# Nanobody design against the cysteine metabolism repressor

The target is the cysteine metabolism repressor from Bacillota.

Target sequence: MKLSTRGRYGLMAMYHLAENYGEGPLSVNYIAEAEDLSVAYLEQLFSRLKTRKLVKSIRGAQGGYVLARPPEEIAIGDVISALEGEMSFSCCSAEDEISCERGEACSAKSILDRIQAQVDSVLDSMTLADMRQ

Starting nanobody, numbered sequentially along the chain: QVQLQESGGGLVQPGGSLRLSCAASGRISSSWARSWFRQAPGKEREFVAVALARRGRTFYADSVQGRFTVSRDDAKNTVYLQMNSLKPEDTAVYYCAIDNFGDEDELYDYWGQGTQVTVSS

Predicted starting complex, target first:
């Protein structure tokens, strides 16, 4: 299980929106400058976040992005999964095409499934509001 | 190396139904998102629906919520879009897309050629 640059930069972008929540949209240019990222890259991240209903775009010269919901209603796991896809602890817990060679007979499957559930629970319980602390 | 082929489009009357299929050839991961987009004449391509692997989560554009259902059969490398209660404004070319979640700058790495859906009386 690895968090890539997409996940990290996505969380950083969402942090800016959370900090500014209720004060209007932030432009992609503003966030790109603040984090030293390319505008094109951030637009691609925001496109993904928008399709998952985590952000909304605001049109116009003073437009940009806002959170789709209050920061306390947006789970960290939702942001990560939108940008990273499935994050499985092991091949025994994954539904990936590259399944474990042992398949259903994996003797470690029970404990690895329990560990996966705890990781999922943590990601689902933490929100963007927790980043403001 | 990955190729996507949509099928199931056609002409249908308002209120009718269609089921689109998108078969993928090549190696694709079950962890990758399966999406549908559409483009009406003179308009930009717009998001329709996405099916994620984890927890069976699906998301829909507001314009199709409650009428369209996306599903996937990973054993057959196929994604489906069931379109019910079709309206003339649903007329478009429908594209499937797969996001491989790589470290690349491109977020939708594979696109199909599209299938035409026309809703008219």
């Amino acid at each position: 299980m690895k968090l890539s640059t997409r996940g990290r930069y996505g969380l950083m972008a969402m942090y800016h929106l959370a900090e500014n929540y209720g004060e209007g949209p932030l432009s992609v240019n503003y966030i790109a400058e603040a984090e030293d990222l390319s505008v094109a890259y951030l637009e691609q991240l925001f496109s993904r976040l928008k399709t998952r209903k985590l952000v909304k775009s605001i049109r116009g010269a003073q437009g940009g992005y806002v959170l789709a919901r209050p920061p306390e209603e947006i789970a960290i796991g939702d942001v990560i999964s939108a940008l990273e896809g499935e994050m499985s602890f092991s091949c025994c817990s994954a539904e990936d095409e590259i399944s474990c060679e042992r398949g259903e007979a994996c003797s470690a499957k029970s404990i690895l499934d329990r560990i996966q559930a705890q990781v999922d629970s943590v990601l689902d319980s933490m929100t963007l509001a927790d980043m403001r602390q | 190396q990955v190729q996507l082929q949509e099928s199931g489009g056609g002409l249908v009357q308002p209120g009718g139904s269609l089921r689109l299929s998108c078969a993928a050839s090549g190696r694709i991961s079950s962890s990758w998102a399966r999406s549908w987009f559409r483009q009406a004449p003179g308009k930009e391509r717009e998001f329709v629906a996405v099916a994620l692997a984890r927890r069976g989560r699906t998301f829909y554009a507001d314009s199709v919520q409650g009428r369209f259902t996306v599903s996937r059969d990973d054993a057959k490398n196929t994604v489906y879009l069931q379109m019910n209660s079709l309206k003339p404004e649903d007329t478009a070319v429908y594209y499937c897309a797969i996001d491989n979640f790589g470290d690349e700058d491109e977020l939708y790495d594979y696109w199909g050629q599209g299938t035409q859906v026309t809703v008219s009386s």

All structures and binding effects here are computed, and would need experiments to confirm them.

## CDR3 and the edge of CDR2

Q: The starting design has no reliable docked position, so its Leu107 in CDR3 has no assignable contacts. Does L107F improve predicted binding, or is it a liability?

A: It improves predicted binding, and this mutant becomes the incumbent, the design on which further edits are made. Phe107 rests against target Arg6, Tyr41, Gln44, Leu45, Arg48 and Leu83. Its broad ring probably fills this site between helices better than leucine does.

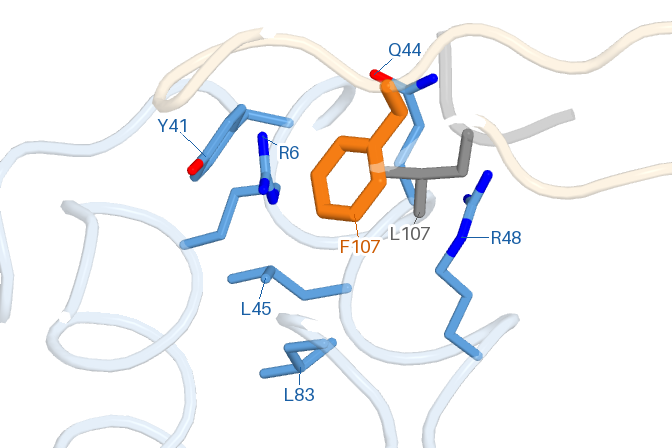
L107F beside target Arg6, Tyr41, Leu45 and Arg48, with the old side chain gray, the new one orange and target residues blue. Only one of the repeated predictions is pictured each time, with dashes for its possible hydrogen bonds; the description keeps to bonds found in a majority of the models.

Q: Binder Glu104 touches target Ser4 and makes a backbone hydrogen bond to Arg6. Does E104S, together with F107Q at the newly placed ring, make the modelled association less stable?

A: Yes, far less stable in the prediction, with no dependable binding mode left. Polar glutamine is probably a poor substitute for the ring, though either edit could contribute.

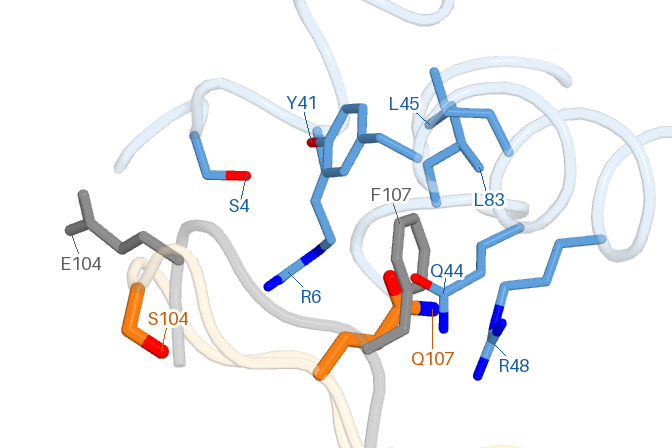
E104S and F107Q laid onto the incumbent's pose, near target Ser4, Arg6, Tyr41 and Arg48.

Q: Phe59 in the binder's CDR2 lies against target Arg52 and Lys53. How does F59G affect predicted affinity?

A: Predicted affinity decreases sharply, and the binder's placement becomes uncertain. Glycine removes the surface that meets those long side chains and may also loosen the backbone.

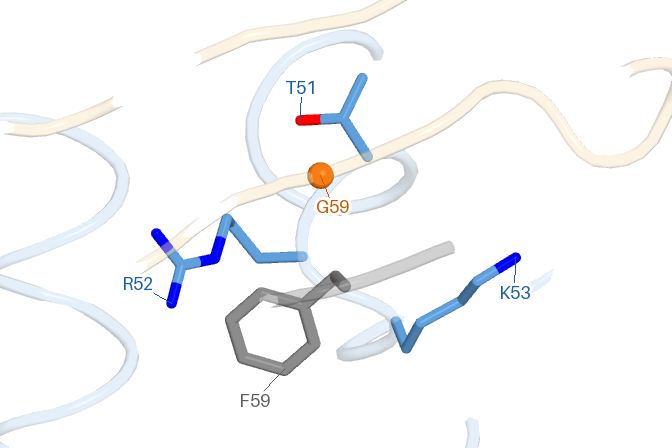
F59G with target Thr51, Arg52 and Lys53.

Q: Would F107P, replacing the ring that contacts target Tyr41, Leu45 and their neighbours, be expected to bind any differently from the incumbent?

A: Yes, it is predicted to bind much more weakly, and no convincing complex emerges. This single edit confirms the position's importance in the model. Proline probably cannot fill the site, and it also constrains the loop.

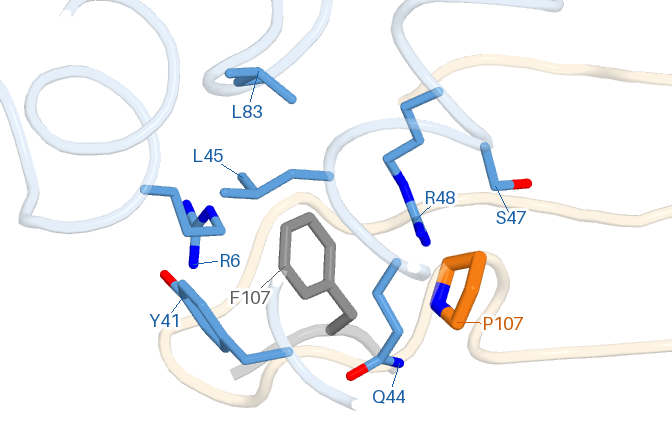
F107P laid onto the incumbent's pose, among target Arg6, Tyr41, Leu45 and Arg48.

Q: Binder Phe101 covers target Leu83, Glu84 and Gly85 and makes a backbone hydrogen bond to Arg6, while binder Tyr108 grazes target Arg48. Are F101R and Y108I together an improvement or a liability?

A: They are a severe predicted liability, leaving the docking unresolved. Losing the more engaged Phe101 ring is the likelier cause, but the edits are not separated.

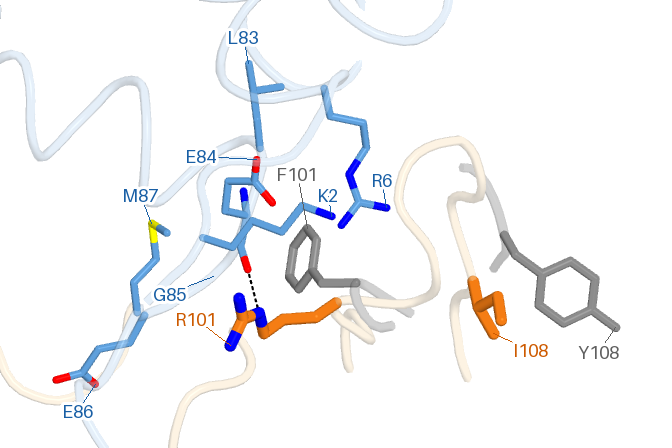
F101R and Y108I with target Arg6, Leu83, Glu84 and Gly85.

## The loops around target Ser81 to Glu86

Q: Binder Ser31 contacts target Glu86, with a hydrogen bond between their backbones, and binder Arg54 forms a salt bridge with target Glu95. Do S31N and R54Y destabilize the association?

A: No, the modelled association becomes far more stable, and both edits carry forward. Asn31 touches target Gly85 and Glu86 and hydrogen-bonds to the backbone of Glu84 and Glu86. Tyr54 lies against target Ser81 and Glu86. This fit apparently outweighs losing the Glu95 bridge, binder Arg55's bridge to target Asp120 and binder Ala53's contact with Glu86.

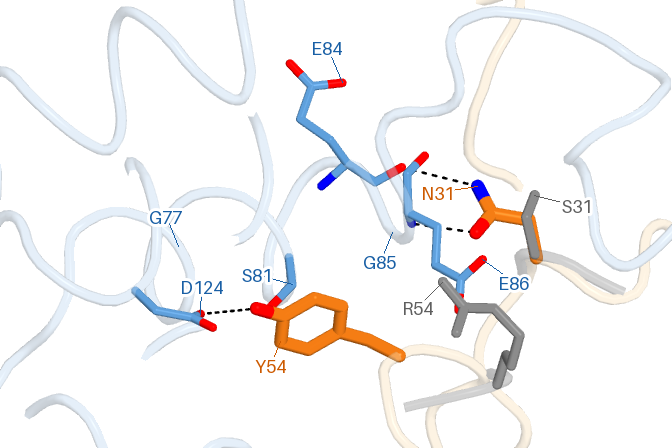
S31N and R54Y near target Ser81, Glu84, Gly85 and Glu86, with the old binder laid onto the new pose.

Q: Binder Tyr54 now meets target Ser81 and Glu86, and binder Phe59 meets target Arg52 and Lys53. What do Y54Q and F59Y do to affinity?

A: Computed affinity decreases. Tyr59 keeps the same partners, whereas Gln54 retains only Ser81. That points to the lost ring at position 54, without excluding a cost from the added hydroxyl at 59.

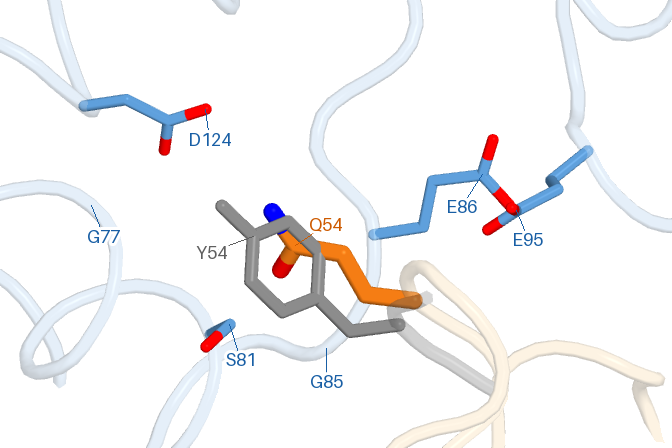
Y54Q with target Ser81, Gly85 and Glu86.

Q: Gly102 in the binder's CDR3 has no lasting contact with the target. Would G102K bind any differently from the incumbent?

A: Yes, more weakly, according to the prediction. Lys102 finds no partner either, and binder Asn31 loses its hydrogen bond to target Glu84. Glycine may permit a loop shape that lysine disfavors.

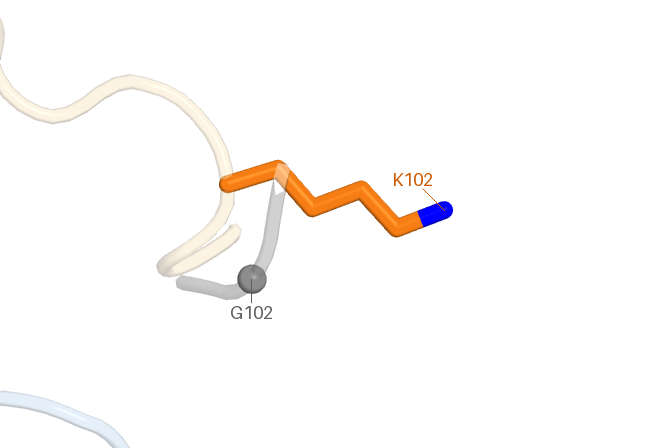
G102K, with no target residue near enough to draw.

Q: Binder Arg55 forms a salt bridge with target Asp124, and binder Phe101 still covers target Leu83 to Gly85. Do R55G and F101Y help binding or hinder it?

A: They greatly hinder predicted binding, and the mutant has no trustworthy docked arrangement. Glycine cannot keep the salt bridge, and tyrosine's hydroxyl may crowd the target backbone. Either could be responsible.

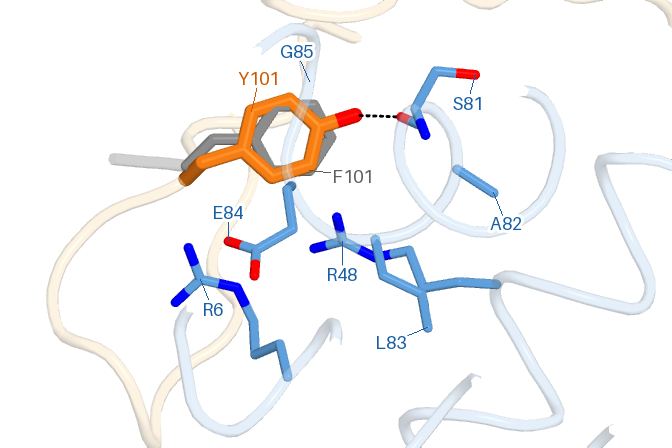
F101Y with target Leu83, Glu84 and Gly85.

## CDR1, CDR2 and their neighbours

Q: Ser29 in the binder's CDR1 only brushes target Asp96. Does S29G make the association less stable?

A: Yes, the computed association becomes less stable. Gly29 makes no persistent contact, but so faint a lost touch explains little. Added flexibility in CDR1 is a possible cause.

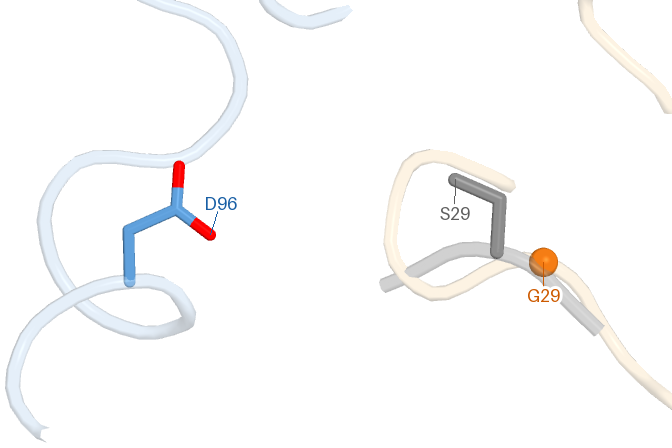
S29G beside target Asp96.

Q: Binder Leu52 leans on target Arg52. What is the effect of L52F on affinity?

A: Predicted affinity falls steeply, and the binder cannot be placed reliably. A rigid aromatic ring may be too bulky to sit comfortably here.

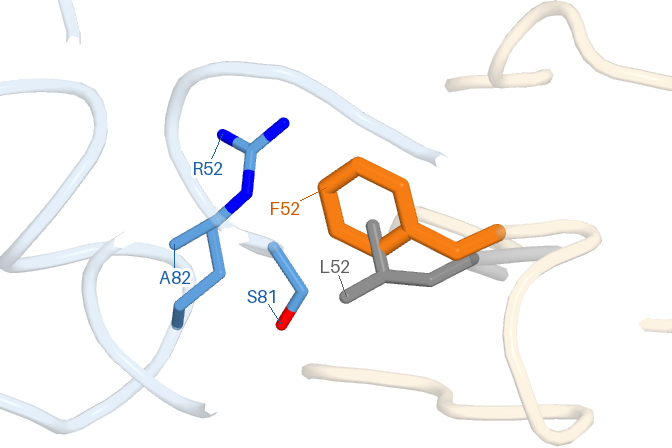
L52F with target Arg52, Ser81 and Ala82.

Q: Would Y54A, which removes the ring lying against target Ser81 and Glu86, change how the incumbent binds?

A: Yes, binding is predicted to weaken. Ala54 keeps Glu86 but loses Ser81. This edit isolates a contribution from the tyrosine, which seems to span both residues as neither alanine nor glutamine does.

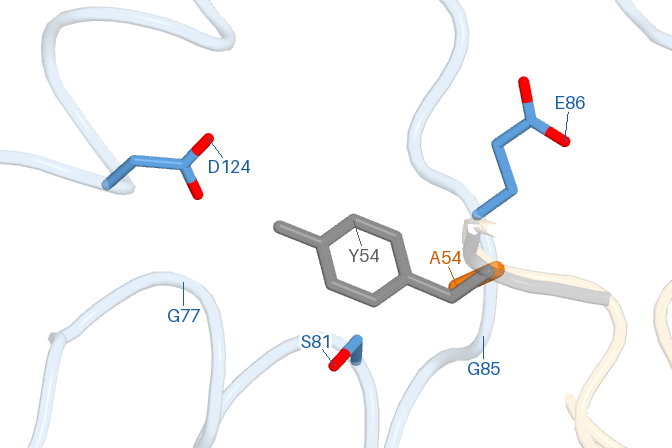
Y54A with target Ser81, Gly85 and Glu86.

Q: Binder Trp32 has no consistent target contact, while binder Leu52 rests on target Arg52. Do W32D and L52D improve binding, or are they a liability?

A: They improve predicted binding, and this mutant becomes the incumbent. Asp52 forms a salt bridge with target Arg52, which binder Asp99 gives up. Binder Val50 gains contact with Arg52, Asp99 packs against target Arg48, and binder Asp103 adds a backbone hydrogen bond to target Arg6. Charge pairing is a plausible reason, although Asp32, still without a partner, could help indirectly.

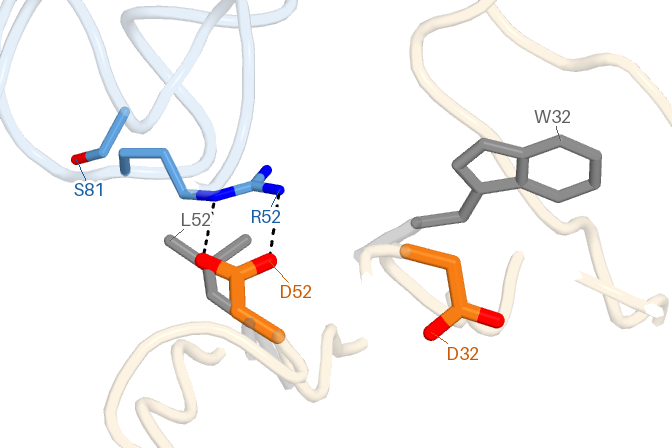
W32D and L52D with target Arg52 and Ser81.

Q: Binder Ser30 touches target Asp96, and binder Asp103 has its backbone hydrogen bond to target Arg6. Do S30K and D103W make the complex less stable?

A: Yes, predicted stability drops. Neither new side chain engages the target. Binder Glu104 loses its contact with target Ser4 and its hydrogen bond to Thr5, and binder Asp99 no longer packs against target Arg48. Gains elsewhere, including a salt bridge from binder Asp109 to Arg48, apparently fail to offset the disturbance to CDR3.

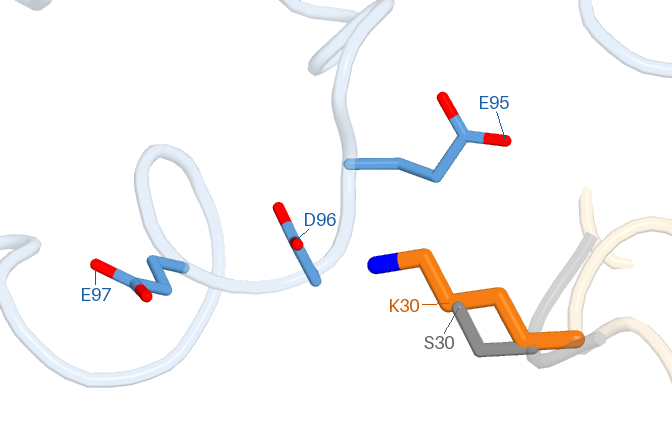
S30K near target Glu95, Asp96 and Glu97.

Q: Binder Val50 sits against target Arg52. How does V50I affect affinity?

A: Expected affinity decreases. Although larger, Ile50 only skims Arg52, and binder Asp103 loses its bond to target Arg6. The extra methyl group may shift the loops, at a cost that added contacts from binder Asn31 and Tyr108 do not repay.

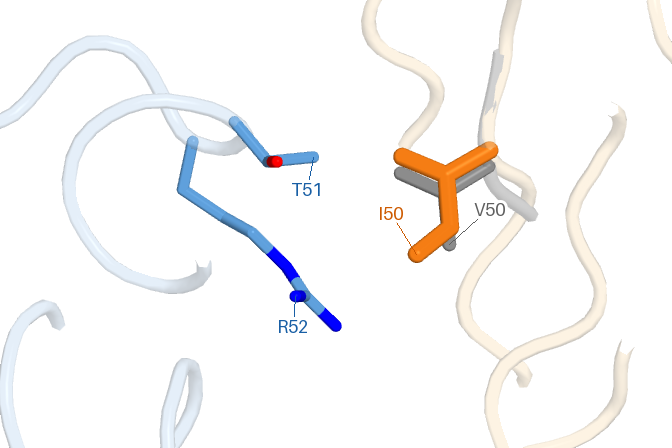
V50I with target Thr51 and Arg52.

Q: Binder Ser29 and Ala53 lightly touch target Asp96 and Glu95, respectively. Would S29K with A53N bind any differently from the incumbent?

A: No, predicted binding is essentially the same, and the incumbent stays. Neither new residue holds a contact. Binder Ser30 loses target Asp96, while binder Asn31 regains its bond to target Glu84. This acidic edge seems to matter little, and a nearby lysine does not guarantee a salt bridge.

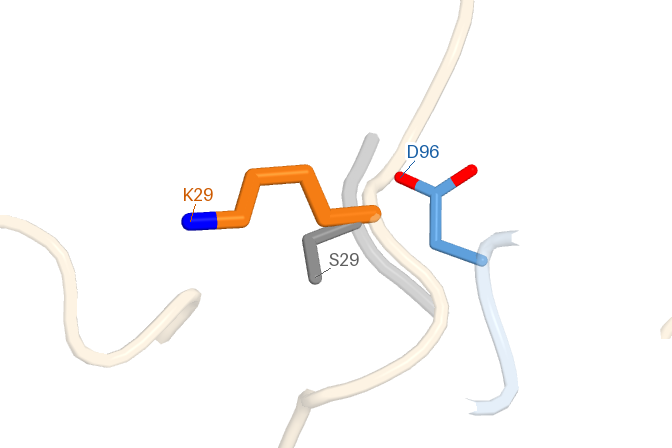
S29K beside target Asp96.

Q: Binder Asp52 pairs with target Arg52, and binder Tyr108 just reaches target Arg48. Are D52Y and Y108V a benefit or a liability?

A: They are a predicted liability. Tyr52 contacts target Arg52 and Ala82 and hydrogen-bonds to the Ala82 backbone, while Val108 still grazes Arg48. However, the salt bridge disappears, as does binder Val50's contact with Arg52. Charge pairing probably suits this spot better than bulk, though Y108V may share the cost.

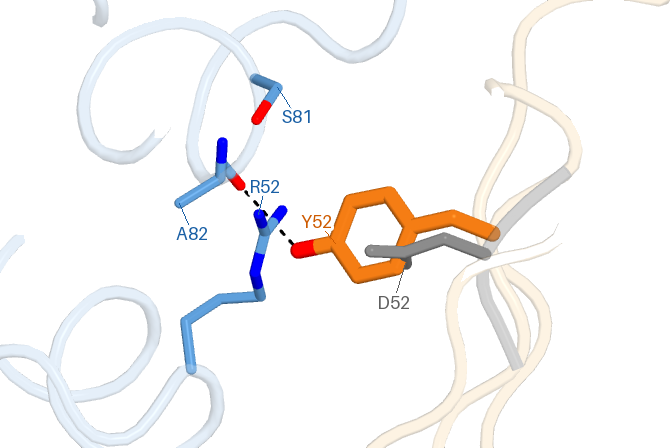
D52Y with target Arg52, Ser81 and Ala82.

## The whole interface

The best design is the incumbent carrying S31N, W32D, L52D, R54Y and L107F. It has a confidently modelled interface and is predicted to bind far better than the start.

Final sequence: QVQLQESGGGLVQPGGSLRLSCAASGRISSNDARSWFRQAPGKEREFVAVADAYRGRTFYADSVQGRFTVSRDDAKNTVYLQMNSLKPEDTAVYYCAIDNFGDEDEFYDYWGQGTQVTVSS

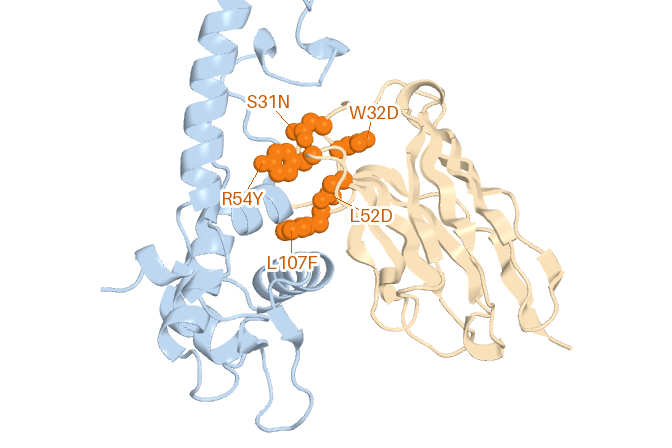
The final complex, with the target pale blue, the binder pale orange and side chains that differ from the start as orange spheres.

In CDR3, the predictions favor phenylalanine at binder position 107, seated among target Arg6, Tyr41, Gln44, Leu45 and Arg48. They also favor keeping binder Phe101 over target Leu83 to Gly85, though that evidence comes only from paired edits. Binder Asp99 forms salt bridges with target Arg6 and Arg48, and backbone hydrogen bonds further secure the loop.

Around target Arg52, the favored binder residues are a compact acid at 52, valine at 50 and phenylalanine at 59. Along target Ser81 to Glu86, they are tyrosine at 54 for packing and asparagine at 31 for hydrogen bonding to the backbone. Binder Arg55, Arg57 and Asp62 complement the charges of target Asp124, Asp78 and Lys53, respectively.

The predictions argue against removing the rings at binder positions 54, 59 and 107, adding bulk at 50 or 52, putting glycine at 29 or putting lysine at 102. Even residues that scarcely meet the target deserve care, probably because they shape the loops that do.